# Designing a minibinder against a DUF4269 domain

An exposed β-strand offers a binder backbone hydrogen bonds, but pairing with it also means accommodating the surrounding side chains. In the DUF4269 domain-containing protein from Oceanirhabdus, such a strand mixes polar and hydrophobic residues and lies among carboxylates, which are costly to strip of water without supplying a partner.

Target sequence: MESDWRNIKYLYSGSRKQKSAYDVLIKTNIFEILKGYDPILIGTIPIEIDIEKSDLDIACEVYDFDKFEQLVQNSFGNYNDFSINRMIYYDKEVFVANFFVDEFEIELYAEALSVEKQNGYRHMIIENRILNFGGSKVKDIIIKYKNNGLKTEPAFAKYLNLSGNPYDELLKFESVGDEDIEKLLKVKN

Starting binder, 64 residues: MRRRFDEDDYFRFDFPDGGTFYARRTGRPFTPRQRERLRRRLAPFIPLFTPRSREFYDRYILRR

Predicted structure:
């Protein structure tokens, strides 16, 4: 893959689901509206491990959450099932907005942290690396597990025989080199 | 008092460990999709709810 994750142009030429996602993201103008907040499409659709009901997840870097809320409310507040939730724990805030457009639920996730350091982005990057080395065989297995009810990170953890919390254990792969990932996947054969 | 999280604008759910979750009011009852999302998001924290937070959850999310 060599697409810039900030640039959604790769969706235009992708799978049917990716093309539909592209149309929705253009129609809502969401990347232009959010351009001051480093919006990045993350999750399963960018890396093609989506299932029928997969959402569109957009991660943002936000420090003034009240200003961001006003922009989000004013821009998207009339879409179906629109909601805003905010979680505050010791001065750290997580902001989430959700709404529906066509076949997609869109989730805007924001925290006061660069998107590349947010767990959602980190998970996507690690998962993409594993898929690049594992190819269609690994992809098919992951999709099979997800269709049987597992979320994405648990599905990867099951495939890799990781013990413990899948969301934490997968992050450890950031420090694992490509050669070691490749060796791990050969053992699974 | 800051007006950031006024009760007129938000439902507030408090946790004993110092966390607070806010759901912005829409001016209407939550839709089934909004309630299901809140249910999933709050479910891990239900054992930790204050009595007031549990009452709001039961009334507005579960609709009991």
């Amino acid at each position: 893959m060599e697409s810039d994750w900030r640039n959604i142009k790769y969706l235009y030429s992708g799978s049917r689901k990716q093309k539909s996602a592209y149309d929705v993201l253009i129609k809502t103008n969401i990347f232009e509206i959010l351009k001051g907040y480093d919006p990045i499409l993350i999750g399963t659709i960018p890396i093609e491990i989506d299932i029928e009901k997969s959402d569109l997840d957009i991660a943002c870097e936000v420090y003034d959450f009240d200003k961001f809320e006003q922009l989000v409310q004013n821009s998207f507040g009339n879409y179906n099932d629109f909601s805003i939730n905010r979680m505050i724990y010791y001065d750290k805030e997580v902001f989430v907005a959700n709404f529906f457009v066509d076949e997609f639920e869109i989730e805007l996730y924001a925290e006061a942290l660069s998107v590349e350091k947010q767990n959602g982005y980190r998970h996507m990057i690690i998962e993409n690396r594993i898929l690049n080395f594992g190819g269609s065989k690994v992809k098919d297995i992951i999709i099979k597990y997800k269709n049987n009810g597992l979320k994405t990170e648990p599905a990867f953890a099951k495939y890799l025989n990781l013990s413990g919390n899948p969301y934490d254990e997968l992050l450890k792969f950031e420090s694992v080199g490509d050669e070691d990932i490749e060796k791990l996947l050969k053992v699974k054969n | 008092m800051r007006r950031r999280f006024d009760e007129d604008d938000y439902f507030r759910f408090d946790f004993p460990d110092g966390g607070t979750f806010y759901a912005r009011r829409t001016g209407r009852p939550f839709t089934p999709r909004q309630r299901e999302r809140l249910r999933r998001r709050l479910a891990p924290f239900i054992p930790l709810f204050t009595p007031r937070s549990r009452e709001f959850y039961d009334r507005y999310i579960l609709r009991r």

All structures and binding outcomes described here were predicted by computation, and none was measured.

Initially, the binder's second strand paired with the target's Ile84, Arg86 and Ile88, while its first helix faced target Asp81, Glu105 and Glu107. Every substitution below was made in the binder.

## Step 1: Phe5Ser, Tyr10Phe and Phe15Met

Phe5, in a loop, packed against target Arg86 and Ile88. On the first strand, Tyr10 hydrogen-bonded to target Glu69, and Phe15 touched target Met87. Replacing all three was computed to be strongly unfavorable, and no reliable complex emerged. Losing the tyrosine hydroxyl or the hydrophobic bulk at position 5 may have contributed.

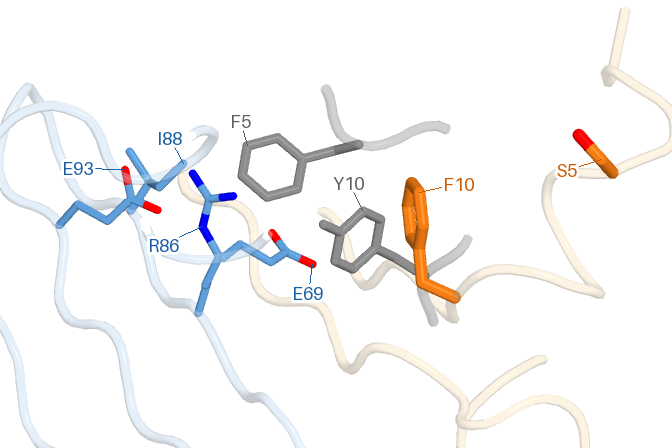
Tyr10Phe and Phe5Ser near target Glu69, Arg86, Ile88 and Glu93, with old side chains gray, new ones orange and target residues blue. Throughout, dashed lines are the polar contacts of just the one model drawn; only those that persist from model to model count as bonds in the text.

## Step 2: Asp17Glu, Phe21Tyr and Ala23Ser

Loop residue Asp17 rested against target Tyr89. On the second strand, Phe21 covered target Asn85 and Met87, while Ala23 grazed Ile84 and Asn85. Though chemically conservative, the set was computed to be highly unfavorable, leaving the binder's placement uncertain. The added hydroxyls may have been poorly accommodated beside the paired strands.

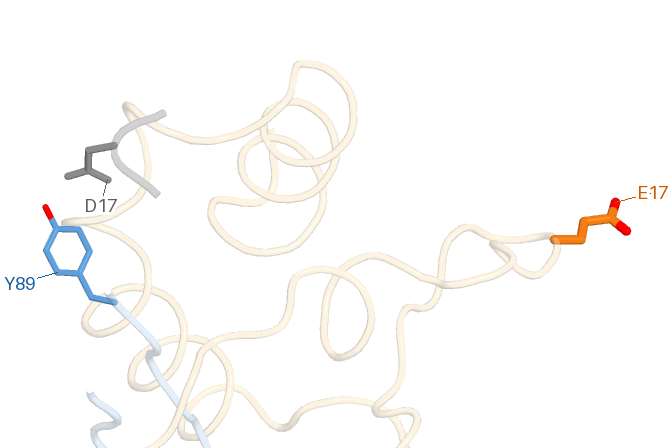
Asp17Glu beside target Tyr89, with the designs superimposed.

## Step 3: Glu55Ala and Tyr60Glu

Glu55 and Tyr60, in the second helix, had no lasting contact with the target. The pair was computed to be neutral and was not kept. The new residues also stayed clear of the interface, which probably explains the indifference, although binder Arg24 gained packing against target Gln73.

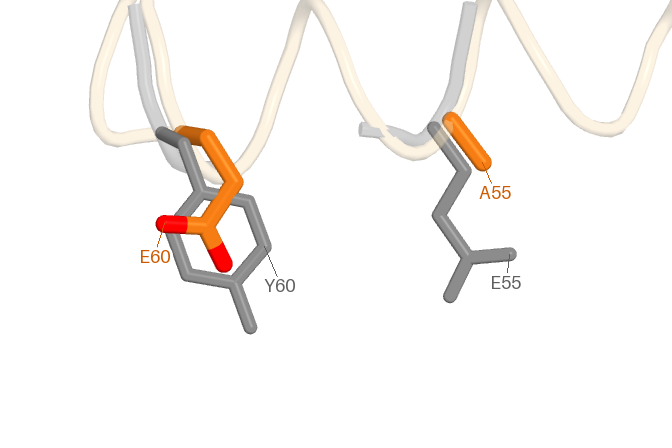
Glu55Ala and Tyr60Glu, with no target residue near enough to draw.

## Step 4: Thr31Ser and Arg41Leu

Thr31, in a loop, hydrogen-bonded to target Asp81. From the first helix, Arg41 hydrogen-bonded to target Asn85 and Asn98 and formed a salt bridge with Glu107. The computed effect was severely unfavorable, with no dependable binding arrangement. Serine retains a hydroxyl, whereas leucine can reproduce none of arginine's polar interactions, making Arg41Leu the likelier cause.

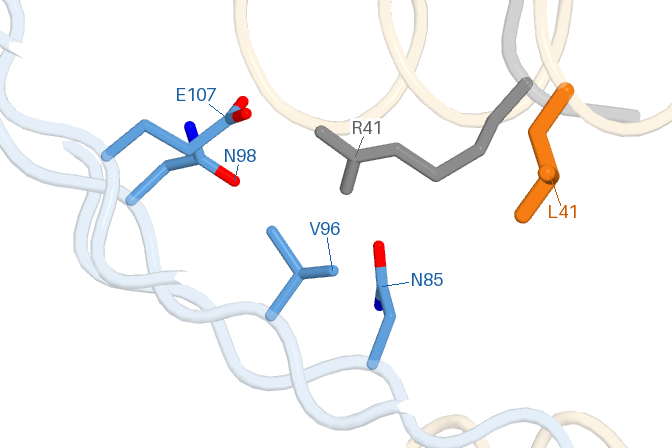
Arg41Leu near target Asn85, Val96, Asn98 and Glu107, with the designs superimposed.

## Step 5: Asp8Arg and Phe56Thr

Neither loop residue Asp8 nor Phe56, in the second helix, engaged the target consistently. Together the substitutions were computed to be favorable, and this variant became the best design so far. The new side chains remained outside the interface. Elsewhere, binder Tyr10 and Tyr22 gained packing against target Arg86, while Phe5 lost touch with Ile88. Added positive charge might suit this acidic site, but direct contacts did not explain the gain.

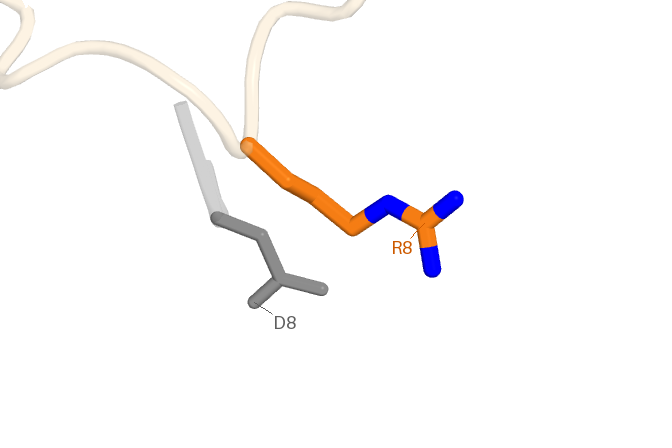
Asp8Arg, with no target residue near enough to draw.

## Step 6: Phe5Leu and Thr20Ile

Phe5 now packed only against target Arg86, and Thr20, on the second strand, made a backbone hydrogen bond with target Ile88. This pair, computed to be favorable, was carried forward. Leu5 reached both Arg86 and Ile88, Ile20 preserved the backbone bond, and binder Arg3 gained a salt bridge to target Asp66, though it also approached the like-charged Arg86. Leucine may have fitted better than the rigid ring, helping the loop settle.

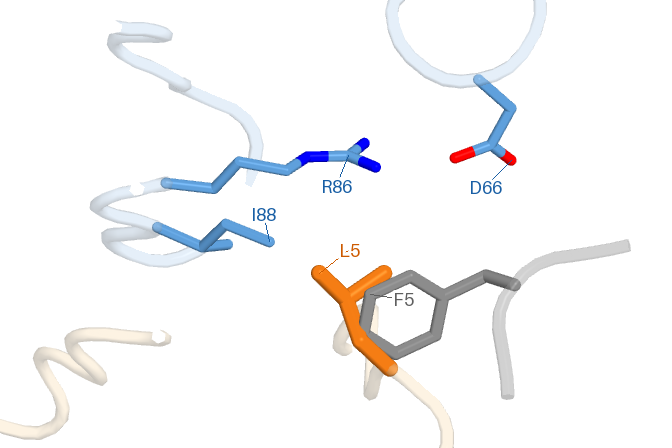
Phe5Leu near target Asp66, Arg86 and Ile88, with the designs superimposed.

## Step 7: Asp14Pro, Gly19Leu and Glu55Ala

Asp14, on the first strand, and Glu55 had no persistent target partners. Gly19, on the second strand, only brushed target Ile88 and Tyr89. The combination was computed to be favorable, and all three substitutions were retained. Leu19 packed against target Met87 and Tyr89, which binder Phe15 and Asp17 respectively ceased to touch. Pro14 and Ala55 stayed off the target. The new packing, a stiffer backbone or reduced negative charge could each have helped.

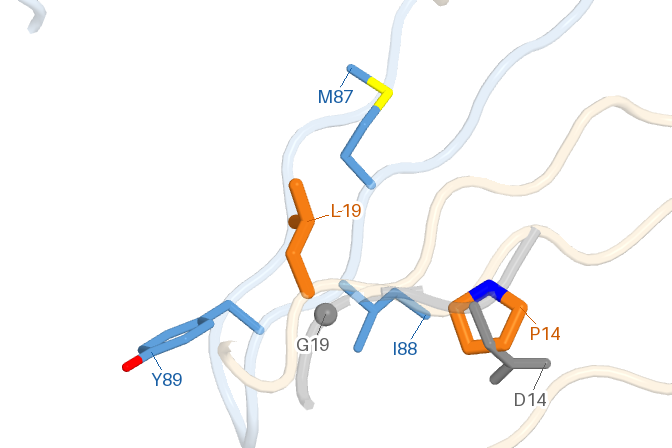
Gly19Leu and Asp14Pro, shown with target Met87, Ile88 and Tyr89.

## Step 8: Leu19Gly and Ile20Thr

Leu19 lay against target Met87 and Tyr89, and Ile20 paired with the backbone of Ile88. Restoring the original residues was computed to make little difference, so Leu19 and Ile20 stayed. Thr20 kept the backbone bond, and although Gly19 made only glancing contact, binder Phe15 and Asp17 resumed their packing. These neighbors apparently compensated, suggesting that the earlier gains did not depend on Leu19 and Ile20.

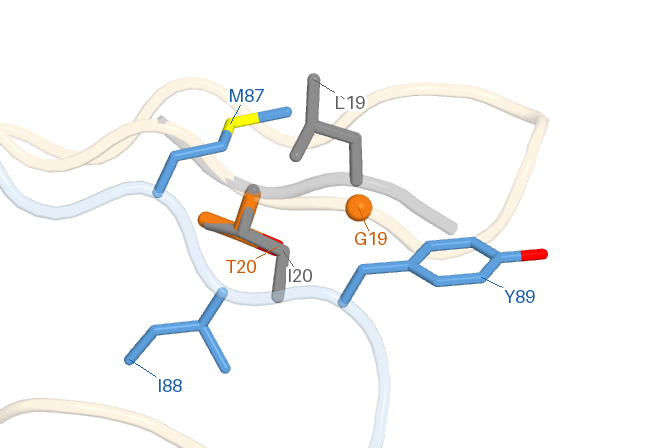
Leu19Gly and Ile20Thr beside target Met87, Ile88 and Tyr89.

## Step 9: Arg24Tyr and Leu38Arg

Arg24, on the second strand, formed a salt bridge with target Glu69, a hydrogen bond with Gln73 and a backbone bond with Ile84. Leu38, in the first helix, scarcely reached target Asn85. The change was computed to be markedly unfavorable. Tyr24 kept the backbone bond and packed against Gln73 and Ile84, but lost the side-chain polar interactions. Binder Tyr10 also lost a hydrogen bond to target Arg86. Arg38 hydrogen-bonded to Asn85 and the Ile84 backbone, which apparently could not offset leaving Glu69 without its salt bridge.

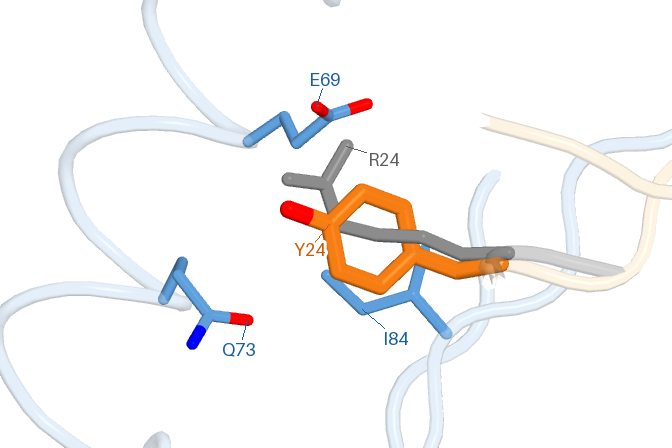
Arg24Tyr near target Glu69, Gln73 and Ile84.

## Step 10: Leu19Phe, Gln34Ala and Arg37Tyr

Leu19 covered target Met87 and Tyr89. In the first helix, Gln34 hydrogen-bonded to the backbone of target Phe82, while Arg37 bonded to Ser83 and the Asp81 backbone and formed a salt bridge with Glu105. The computed outcome was strongly unfavorable. Phe19 touched only Met87, and Ala34 merely packed against Asp81. Tyr37 gained a hydrogen bond to Glu107 but lost arginine's polar contacts, and binder Arg41 lost its bond to Asn98. Erosion of this polar network was a plausible cause.

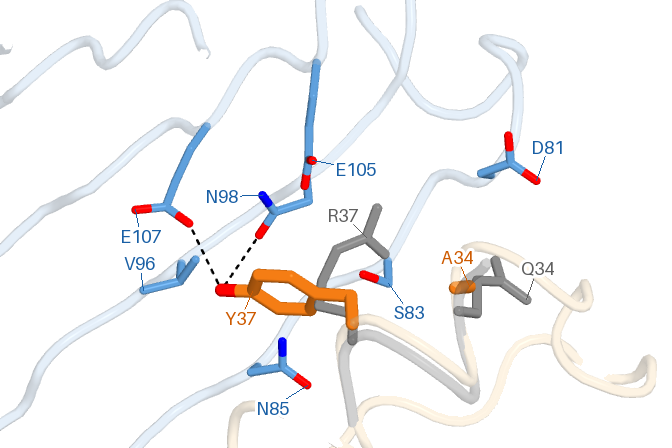
Arg37Tyr and Gln34Ala among target Asp81, Ser83, Asn85, Val96, Asn98, Glu105 and Glu107.

## Step 11: Arg3Tyr and Arg24Ile

Loop residue Arg3 formed salt bridges with target Asp66 and Glu93, and Arg24 with Glu69. Replacing both was computed to be very unfavorable, and the binder could not be placed reliably. Neutral side chains presumably left these carboxylates uncompensated.

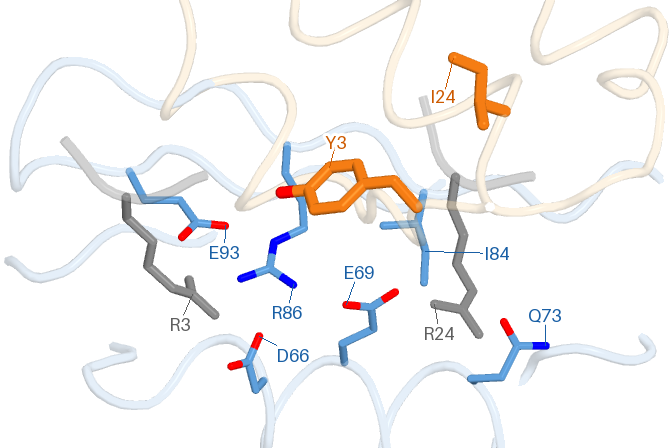
Arg3Tyr and Arg24Ile near target Asp66, Glu69, Gln73, Ile84, Arg86 and Glu93, with the designs superimposed.

## Step 12: Ile20Phe, Arg24Glu and Leu38Gly

Ile20 paired with target Ile88, Arg24 engaged Glu69, Gln73 and Ile84, and Leu38 grazed Asn85. Computed to be strongly unfavorable, this set yielded no convincing complex. Glu24 would be expected to repel Glu69, and glycine may also have weakened the helix.

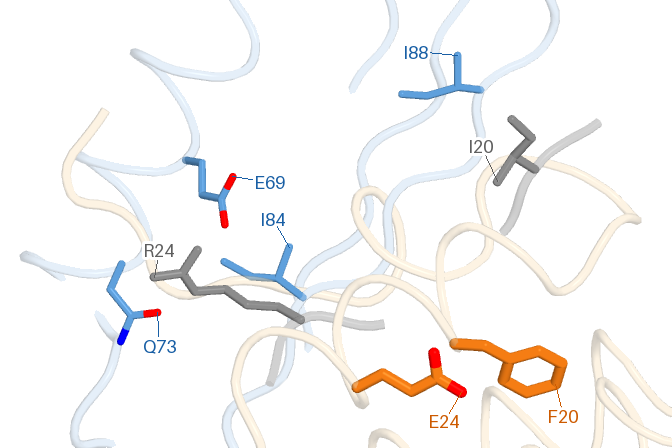
Arg24Glu and Ile20Phe near target Glu69, Gln73, Ile84 and Ile88, with the designs superimposed.

## Step 13: Arg2Leu and Gly18Tyr

Arg2, in the opening loop, had no regular target partner. Gly18, at the start of the second strand, skimmed target Ile88, Tyr89 and Tyr90. The pair was computed to be highly unfavorable, with no well-defined binding mode. Such sparse contacts offered little explanation, though the hairpin may have needed glycine's flexibility or small size.

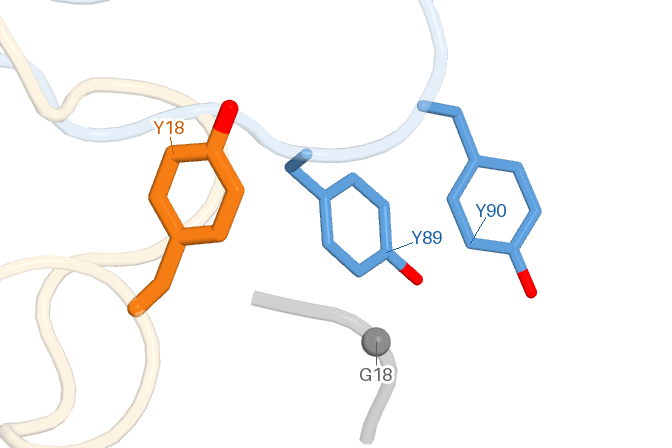
Gly18Tyr beside target Tyr89 and Tyr90, with the designs superimposed.

## Step 14: Tyr10Arg and Tyr22Phe

Tyr10 hydrogen-bonded to target Glu69 and Arg86. Tyr22, on the second strand, paired with the Arg86 backbone and packed against Arg86 and Ile88. These substitutions were computed to be severely unfavorable, and no trustworthy arrangement was found. Tyrosine's hydroxyl can both donate and accept hydrogen bonds, which may have suited the oppositely charged pair facing position 10. The hydroxyl of Tyr22 may also have mattered.

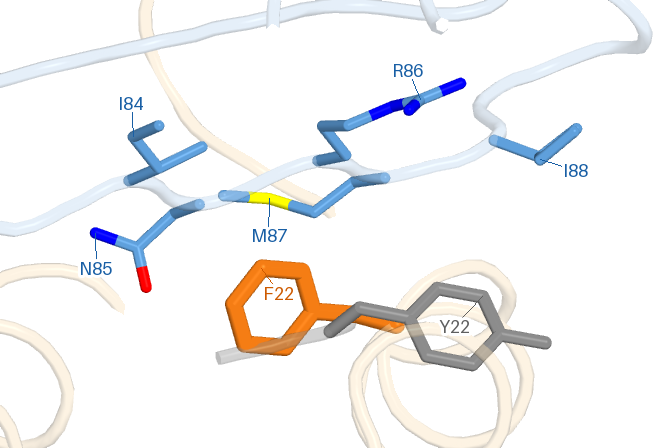
Tyr22Phe alongside target Ile84, Asn85, Arg86, Met87 and Ile88.

## Step 15: Arg3Phe and Tyr22Asp

Arg3 bridged target Asp66 and Glu93, while Tyr22 lay over Arg86 and Ile88. Exchanging both was computed to be strongly unfavorable. Phe3 made no lasting contact, Asp22 only brushed Ile88 and lost the backbone bond, and binder Leu5 lost its packing. The combined loss of charge pairing and aromatic cover probably loosened this end of the interface.

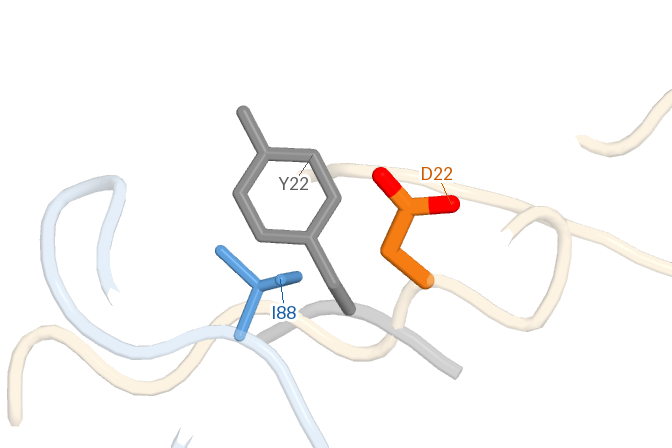
Tyr22Asp near target Ile88, with the designs superimposed.

## The final design

The best design overall came from step 7 and carried Phe5Leu, Asp8Arg, Asp14Pro, Gly19Leu, Thr20Ile, Glu55Ala and Phe56Thr. It was computed to be far more favorable than the starting binder, with a confidently predicted interface.

Final sequence: MRRRLDERDYFRFPFPDGLIFYARRTGRPFTPRQRERLRRRLAPFIPLFTPRSRATYDRYILRR

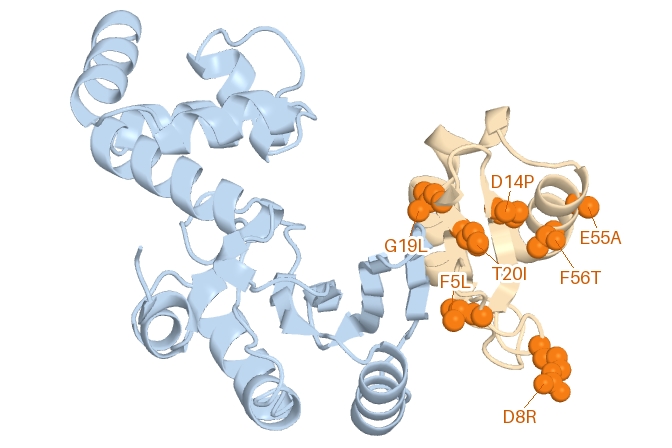
The final complex, with the target pale blue, the binder pale orange and side chains that differ from the start as orange spheres.

## What the predictions favor

Because substitutions came in groups, preferences at single positions remain inferences. The predictions favor a binder strand whose positions 20, 22 and 24 pair with target Ile88, Arg86 and Ile84. Around it, they favor leucine at 5 and tyrosine at 22 over target Arg86 and Ile88, phenylalanine at 21 against Met87, and tyrosine at 10 bonding to Glu69 and Arg86. Positions 19 and 20 appear more tolerant.

The target's carboxylates appear best matched by binder arginines: position 3 for Asp66 and Glu93, 24 for Glu69, 33 for Asp81, 37 for Glu105 and 41 for Glu107. Binder Thr31 and Gln34 add hydrogen bonds around target Asp81 and Phe82. The predictions argue against exchanging the interface arginines for neutral or acidic residues, making the packing positions small and polar, or putting a bulky side chain in place of binder Gly18.